Interviewer: What is the target?

Designer: A LUD domain-containing protein from Sphingobacteriales, possibly just one domain of it. The site combines an exposed strand, a neighboring helix and nearby loops.

Interviewer: Here is the target sequence: MFAEQLTAVSGNFIYCENGIEFIENILQLAEKFNWRKIYCWEQELQNILSEYEFPFYKTDKDFELAEVGITLCEALIARNGSVMVSNQSAAGRRLSIFPHHHIVVARTGQLVMDLKDAFKLIKNKYGNQIPSMISTITGPSRTADIEKTLVLGAHGPKELFVFLIEDFS

And the starting design, an 80-residue minibinder: MRKPLPPSKLGDPNYLAIAITEPLDDLEEMEKLIDYMASHHARAFEEAFGKRLIRLGLEAEVSEDGKTLRVTFYFEIKER

Predicted starting complex, target first:
Amino acid sequence: MFAEQLTAVSGNFIYCENGIEFIENILQLAEKFNWRKIYCWEQELQNILSEYEFPFYKTDKDFELAEVGITLCEALIARNGSVMVSNQSAAGRRLSIFPHHHIVVARTGQLVMDLKDAFKLIKNKYGNQIPSMISTITGPSRTADIEKTLVLGAHGPKELFVFLIEDFS
Amino acid sequence: MRKPLPPSKLGDPNYLAIAITEPLDDLEEMEKLIDYMASHHARAFEEAFGKRLIRLGLEAEVSEDGKTLRVTFYFEIKER
């Protein structure tokens, strides 16, 4: 259900059995699209990328030139093909919104059926320290008109890739 | 038109922002979609957390091509 719904809103779904398959797939995407400015700010993902010597930026150096942001998420919502993120991750909103290509990495345990189930995952993870901002993203957010909004990166990525990983280890 | 919450409220544990990005099929249906987004997310949150949400305001943007709606809702969290 999730893959079909994500595709229906112009998202891209990739299933991987493990970390090696994940790395092989992002290498293929990076070659296909000639990506060079790839950013990842979450330690867990950085560890995996570094283990396989995949090149990426750990900081915001030259971030205005970023082509790809790789982030984790809070949940995948199967009913609508939606991705839930929060401001409690090290990536924050900037990495999910500004680069034209957004790669979301999720584990199978984060795939739930409905929106309320995604909120339950957040409650279980954070308890009473509820994230101050929670975002639900359904499909790529296509726009480039910045002269009217004054907000850089406010219109979201042009391409969304969701990787569902069975086992990172 | 509308006033965003002061920055000092965004870190307060009694306040929550929910940002929602969804396809917009028809610009004339935008207000209905916003109302649905608000009620659907608030109800789901209230059910999951056993708390109530009081809507304080919103910010809405439509993409230049008219096909994407992004809304940020600002809520105060209350005990049930």

How do they fit together?

Designer: The binder's first strand pairs with target residues 132 to 138, while its helix lies against target Leu115, Phe119 and Lys123. Every structure and effect here comes from computer prediction, with no laboratory measurement.

Interviewer: What's the binding verdict on A48F?

Designer: Unfavorable: much weaker predicted binding. Ala48, in the binder's helix, nestles against target Phe119 and Lys120, with a backbone hydrogen bond to Lys123. With phenylalanine, no reliable complex emerges, probably because a ring cannot fit where a methyl group did. The start remains our working design.

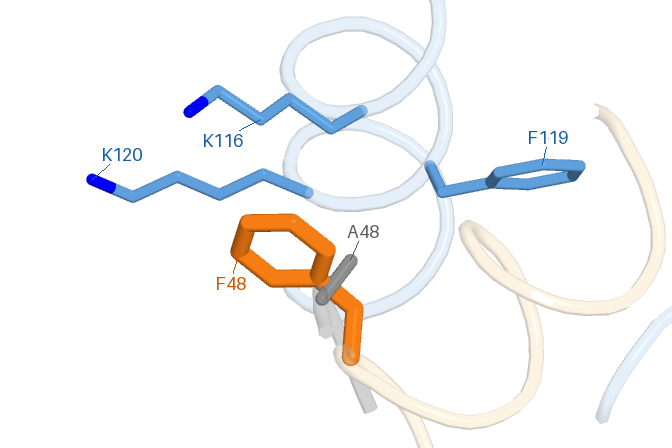
A48F near target Lys116, Phe119 and Lys120, with the old side chain gray, the new one orange and target residues blue. In every panel, a dashed line is a polar contact in that particular model; the discussion ignores those that don't recur across predictions.

Interviewer: Where does S63Y stand relative to the working design?

Designer: Level with it in predicted binding. This binder loop residue trades contact with target Thr143 for Ala154 and His155. The exchange brings no apparent benefit, so serine stays.

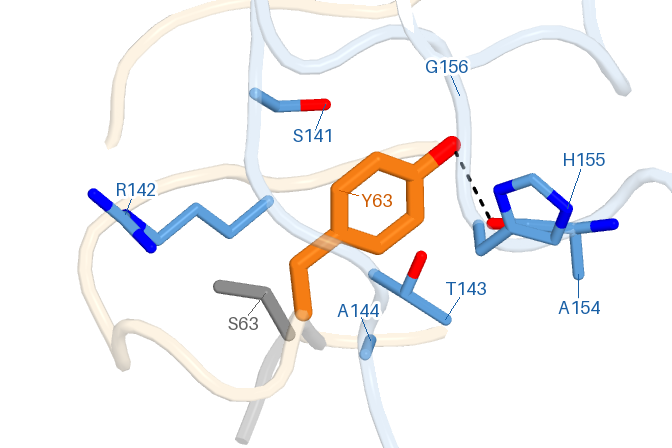
S63Y beside target Thr143, Ala154 and His155.

Interviewer: Does A19S+H40F+H41R reduce binding?

Designer: Yes, it is predicted to, and we drop it. Binder Ser19 preserves the strand pairing, and both new helix residues still touch target Leu115. However, Arg41 lacks the hydrogen bond that His41 makes to target Thr136. That is a plausible cause, though the three mutations aren't tested separately.

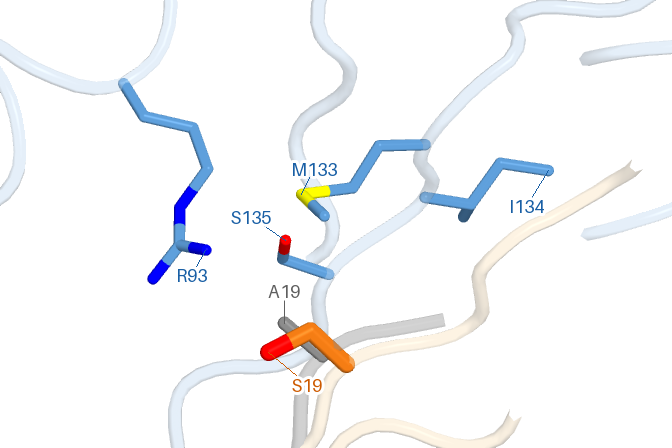
A19S with target Arg93, Met133, Ile134 and Ser135.

Interviewer: Is the binder worse after T72D?

Designer: No, it is predicted to bind better. Thr72, on the binder's third strand, only grazes target Met133. Aspartate forms a salt bridge with target Arg93, and binder His41 also gains packing against Thr136. Giving that arginine an oppositely charged partner likely explains the gain. This becomes the working design.

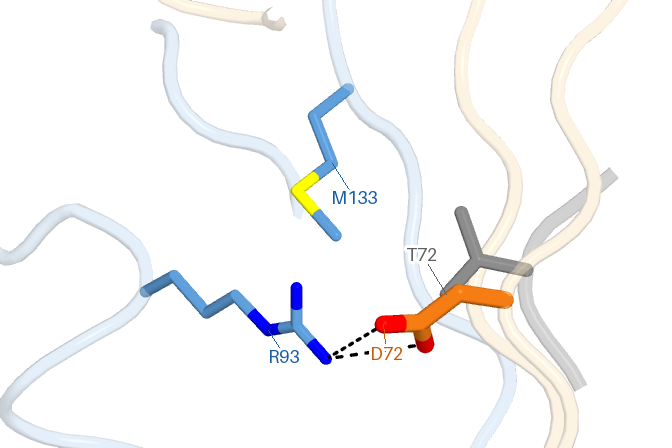
T72D with target Arg93 and Met133.

Interviewer: What's the verdict on S39A?

Designer: Indifferent: no real change is predicted. Neither side chain at this binder helix position makes lasting contact with the target. Binder Glu64 picks up contact with target Ala144, to no evident effect. We keep serine.

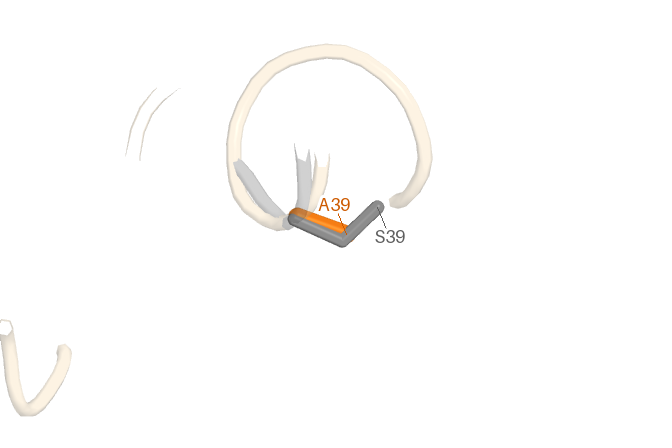
S39A, with no target residue close enough to draw.

Interviewer: Where does A17L+I18A+E64R stand?

Designer: Far behind the working design in predicted binding. The binder docks differently. Its residue 17 loses the backbone hydrogen bonds to target Ser132 and Ile134, bonding to Asn80 instead, and residue 18 loses its light touch on Phe119 and Ile134. In the binder's loop, Arg64 turns a like-charge encounter with target Asp145 into a salt bridge, but that seems poor compensation for the lost strand pairing. No single mutation can be blamed, and none is kept.

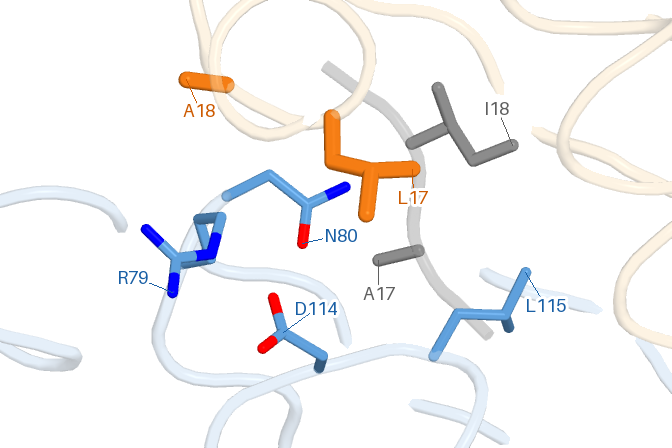
A17L+I18A, with the old binder laid onto the new pose, near target Arg79, Asn80, Asp114 and Leu115.

Interviewer: Does A17I reduce binding?

Designer: No, predicted binding holds. Isoleucine retains the backbone bonds to target Ser132 and Ile134 and the contact with Met133, while binder Lys51 gains contact with target Ile130. There is evidently room for a larger side chain, but no clear reward, so alanine stays.

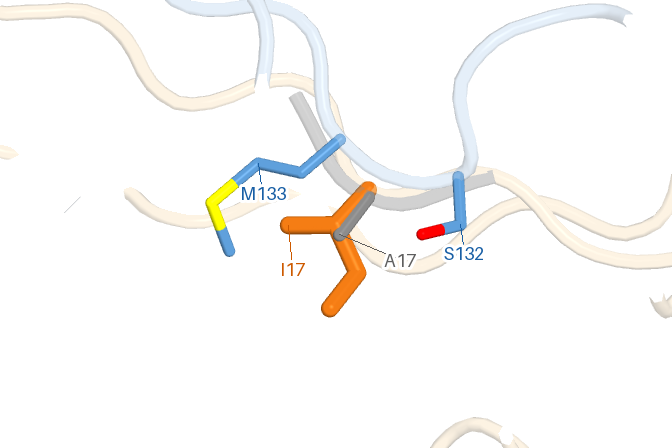
A17I beside target Ser132 and Met133.

Interviewer: Is the binder worse after A17P+E22D+F49W?

Designer: Yes, it is predicted to bind far worse, and we discard it. The pose changes, and binder strand residues 17 and 22 lose contact. Proline has no backbone NH to donate, making it a likely spoiler of strand pairing. In the helix, Trp49 retains phenylalanine's contacts with target Phe119, Ile122, Lys123 and Ile130, adding Pro131 and a hydrogen bond to Gly127's backbone. Whether tryptophan alone would help is unresolved.

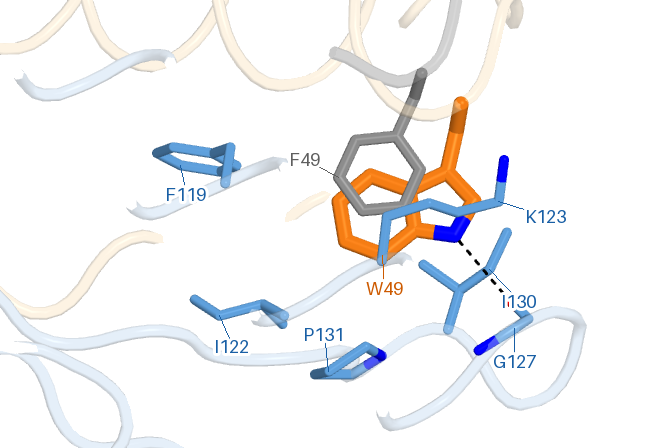
F49W among target Phe119, Ile122, Lys123, Gly127, Ile130 and Pro131.

Interviewer: What's the verdict on D72E?

Designer: No real change in predicted binding. The longer glutamate keeps the salt bridge to target Arg93 and also rests on Met133. Charge seems to matter more than length here. Aspartate stays.

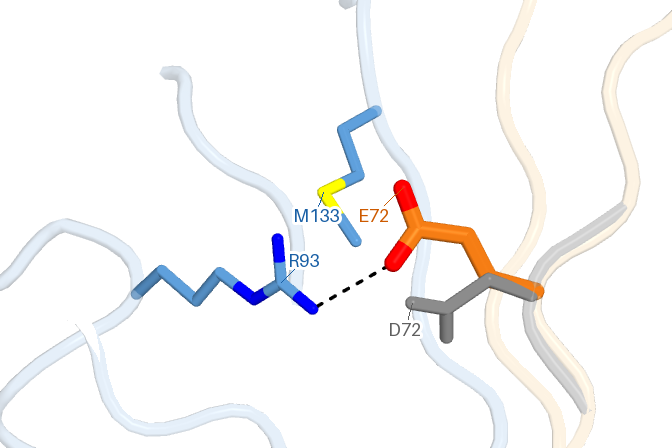
D72E with target Arg93 and Met133.

Interviewer: Where does L16F+F49L+E64A stand?

Designer: Far behind in the prediction, so it is set aside. On the binder's strand, Phe16 adds target Ile130 to its contact with Ile134, while Ala64 sheds the charge near Asp145 and just brushes Thr143. But Leu49 no longer reaches target Ile122, binder His41 loses Phe119, and binder Phe45 loses Ile130. Looser hydrophobic packing along the helix is a reasonable explanation, though either Phe16 or Leu49 could cause it.

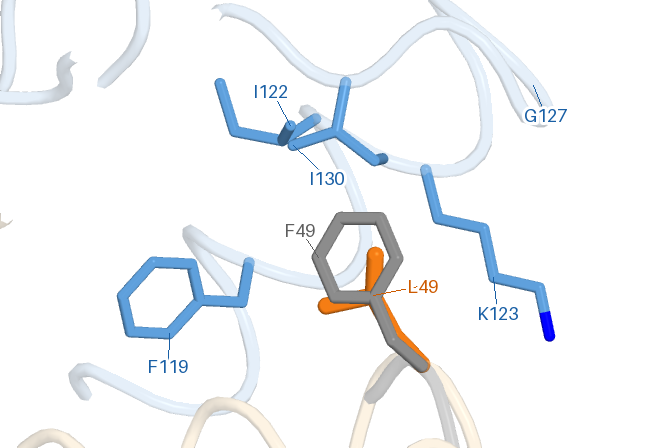
F49L near target Phe119, Ile122, Lys123 and Ile130.

Interviewer: Does P23M reduce binding?

Designer: Yes, sharply, according to the prediction. Binder Pro23 sits at the end of the paired stretch, against target Val9 and Thr138. Methionine makes no stable contact, and the binder settles in another pose. Proline's compact ring may both fit that spot and hold the backbone in shape, so we retain it.

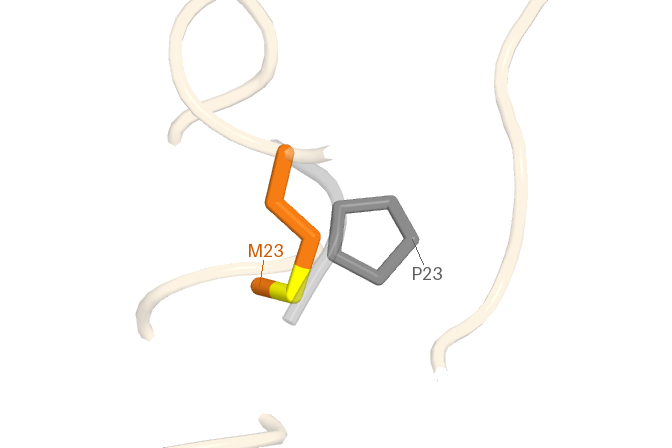
P23M, with the old binder laid onto the new pose and no target residue close enough to draw.

Interviewer: Is the binder worse after S8A+E22D+F49V?

Designer: Yes, predicted binding is far worse, with no dependable docking. Binder Ser8 has no regular target contact and Glu22 only skims Thr138, whereas Phe49 lies among four target side chains. Shrinking it to valine is the leading suspect, although E22D has now appeared in two poor variants. We keep none of these.

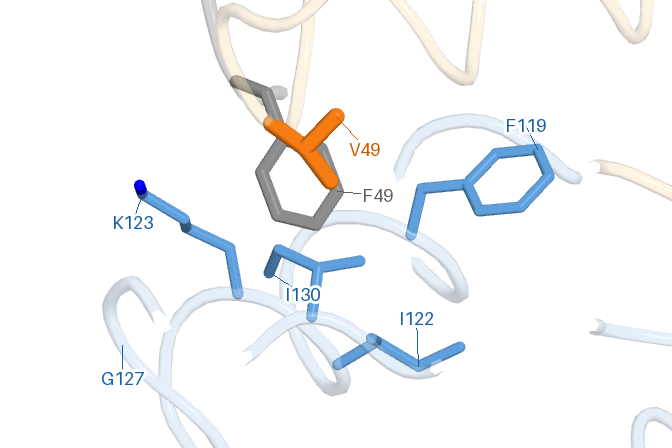
F49V near target Phe119, Ile122, Lys123 and Ile130.

Interviewer: What's the verdict on I20V+L33R+E64P?

Designer: Favorable: stronger predicted binding, making this the working design. Binder strand residue 20 still only grazes target Thr136, and helix residue 33 stays out of contact. Pro64 removes a negative charge near target Asp145 and rests against Thr143, while binder His41 loses its packing on Thr136. Reduced repulsion and a stiffer loop could help, but the other variants that remove this charge fare poorly alongside their companion mutations, so the credit stays with the trio.

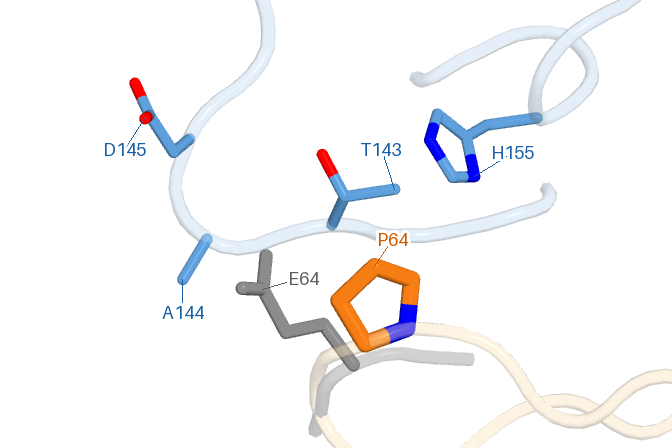
E64P near target Thr143, Ala144, Asp145 and His155.

Interviewer: Where does H40N stand?

Designer: Level with the working design, as modelled. Binder His40 leans on target Leu115, which the smaller asparagine hardly reaches. That contact appears to contribute little. Histidine stays.

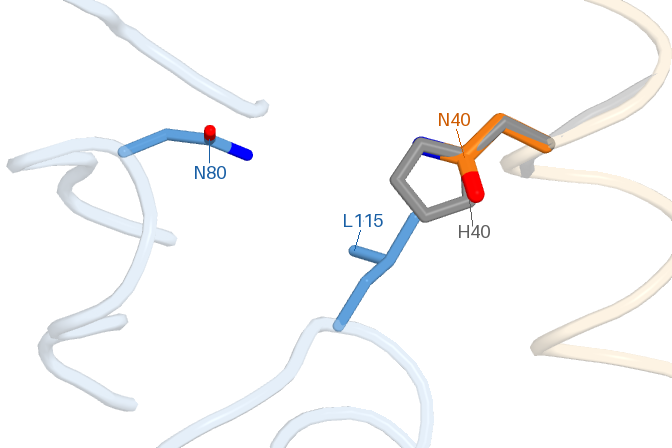
H40N with target Asn80 and Leu115.

Interviewer: Does E22H+P23L+F45Y reduce binding?

Designer: Yes, a large loss is predicted, and no convincing complex forms. The variant alters the binder's strand beside target Thr138, including the proline that touches Val9. It also adds a hydroxyl to binder Phe45, which faces hydrophobic target Phe119 and Ile130. The earlier P23M result makes losing proline a suspect, without clearing the others. The working design stands.

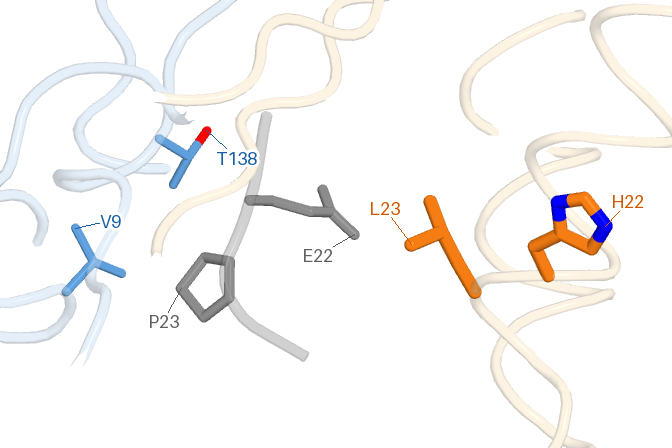
P23L+E22H, with the variant laid onto the earlier design's pose, beside target Val9 and Thr138.

Interviewer: Is the current working design worse after A17I?

Designer: No, it is predicted to bind about the same. Again, the backbone bonds to target Ser132 and Ile134 and the Met133 contact persist, suggesting this position works mainly through its backbone. We leave it as alanine.

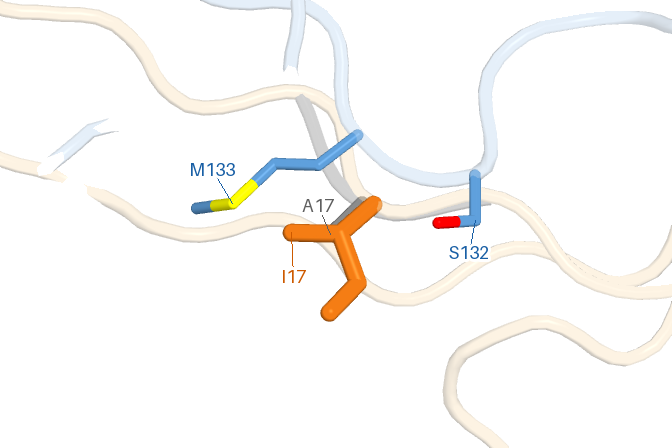
A17I next to target Ser132 and Met133.

Interviewer: What's the verdict on R2N+A17I+A60P?

Designer: Favorable: binding is predicted to strengthen, and all three carry forward. Ile17 keeps the same contacts, while binder positions 2, in a loop, and 60, in the second strand, have no persistent target contact before or after. Binder Asp65 newly touches target Arg142. Since A17I alone is neutral, the other mutations may act indirectly, but the contacts don't settle how.

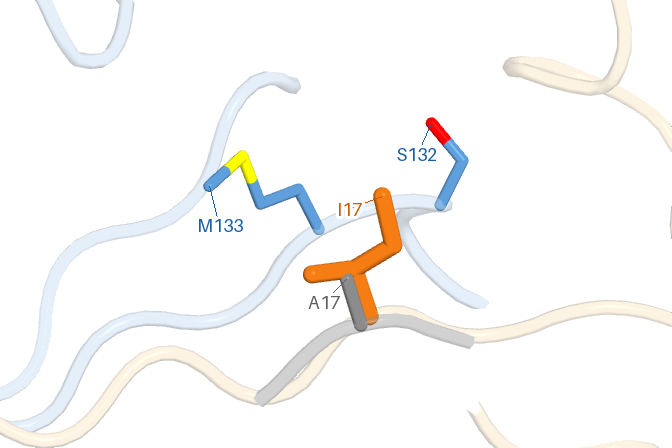
A17I alongside target Ser132 and Met133.

Interviewer: Which design is best overall?

Designer: That one, with far better predicted binding than the start. It carries R2N+A17I+I20V+L33R+A60P+E64P+T72D.

Its sequence is: MNKPLPPSKLGDPNYLIIAVTEPLDDLEEMEKRIDYMASHHARAFEEAFGKRLIRLGLEPEVSPDGKTLRVDFYFEIKER

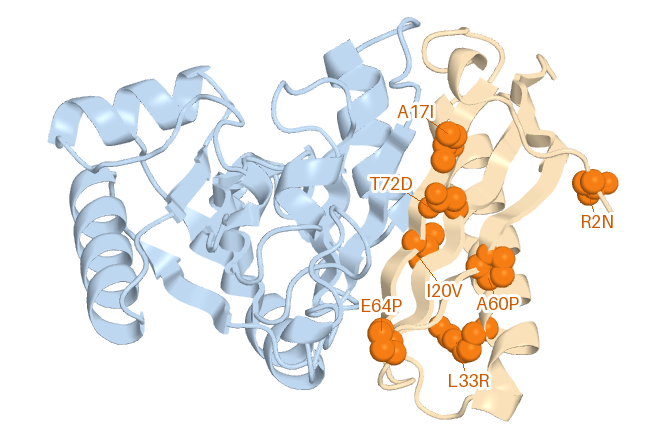
The final complex, target pale blue and binder pale orange, with side chains that differ from the start as orange spheres.

Interviewer: What does this target want from a binder?

Designer: The predictions favor a strand whose residues 17, 19 and 21 make backbone hydrogen bonds along target Ser132 to Thr138, followed by Pro23 against Val9 and Thr138. Alanine or isoleucine suits position 17.

On the binder's helix, they favor a small residue at 48. They also support keeping Ala44, the His41 hydrogen bond to target Thr136, and the phenylalanines at 45 and 49 against target Phe119 and Ile130, though that evidence comes from contacts and combined mutations. Binder position 72 prefers an acid facing target Arg93, and, less certainly, 64 suits proline near target Asp145.

They argue against bulk at 48, replacing Pro23 and, more tentatively, shrinking Phe49 or putting proline at 17. New contacts elsewhere do not rescue the variants that lose the strand pairing or loosen the helix packing.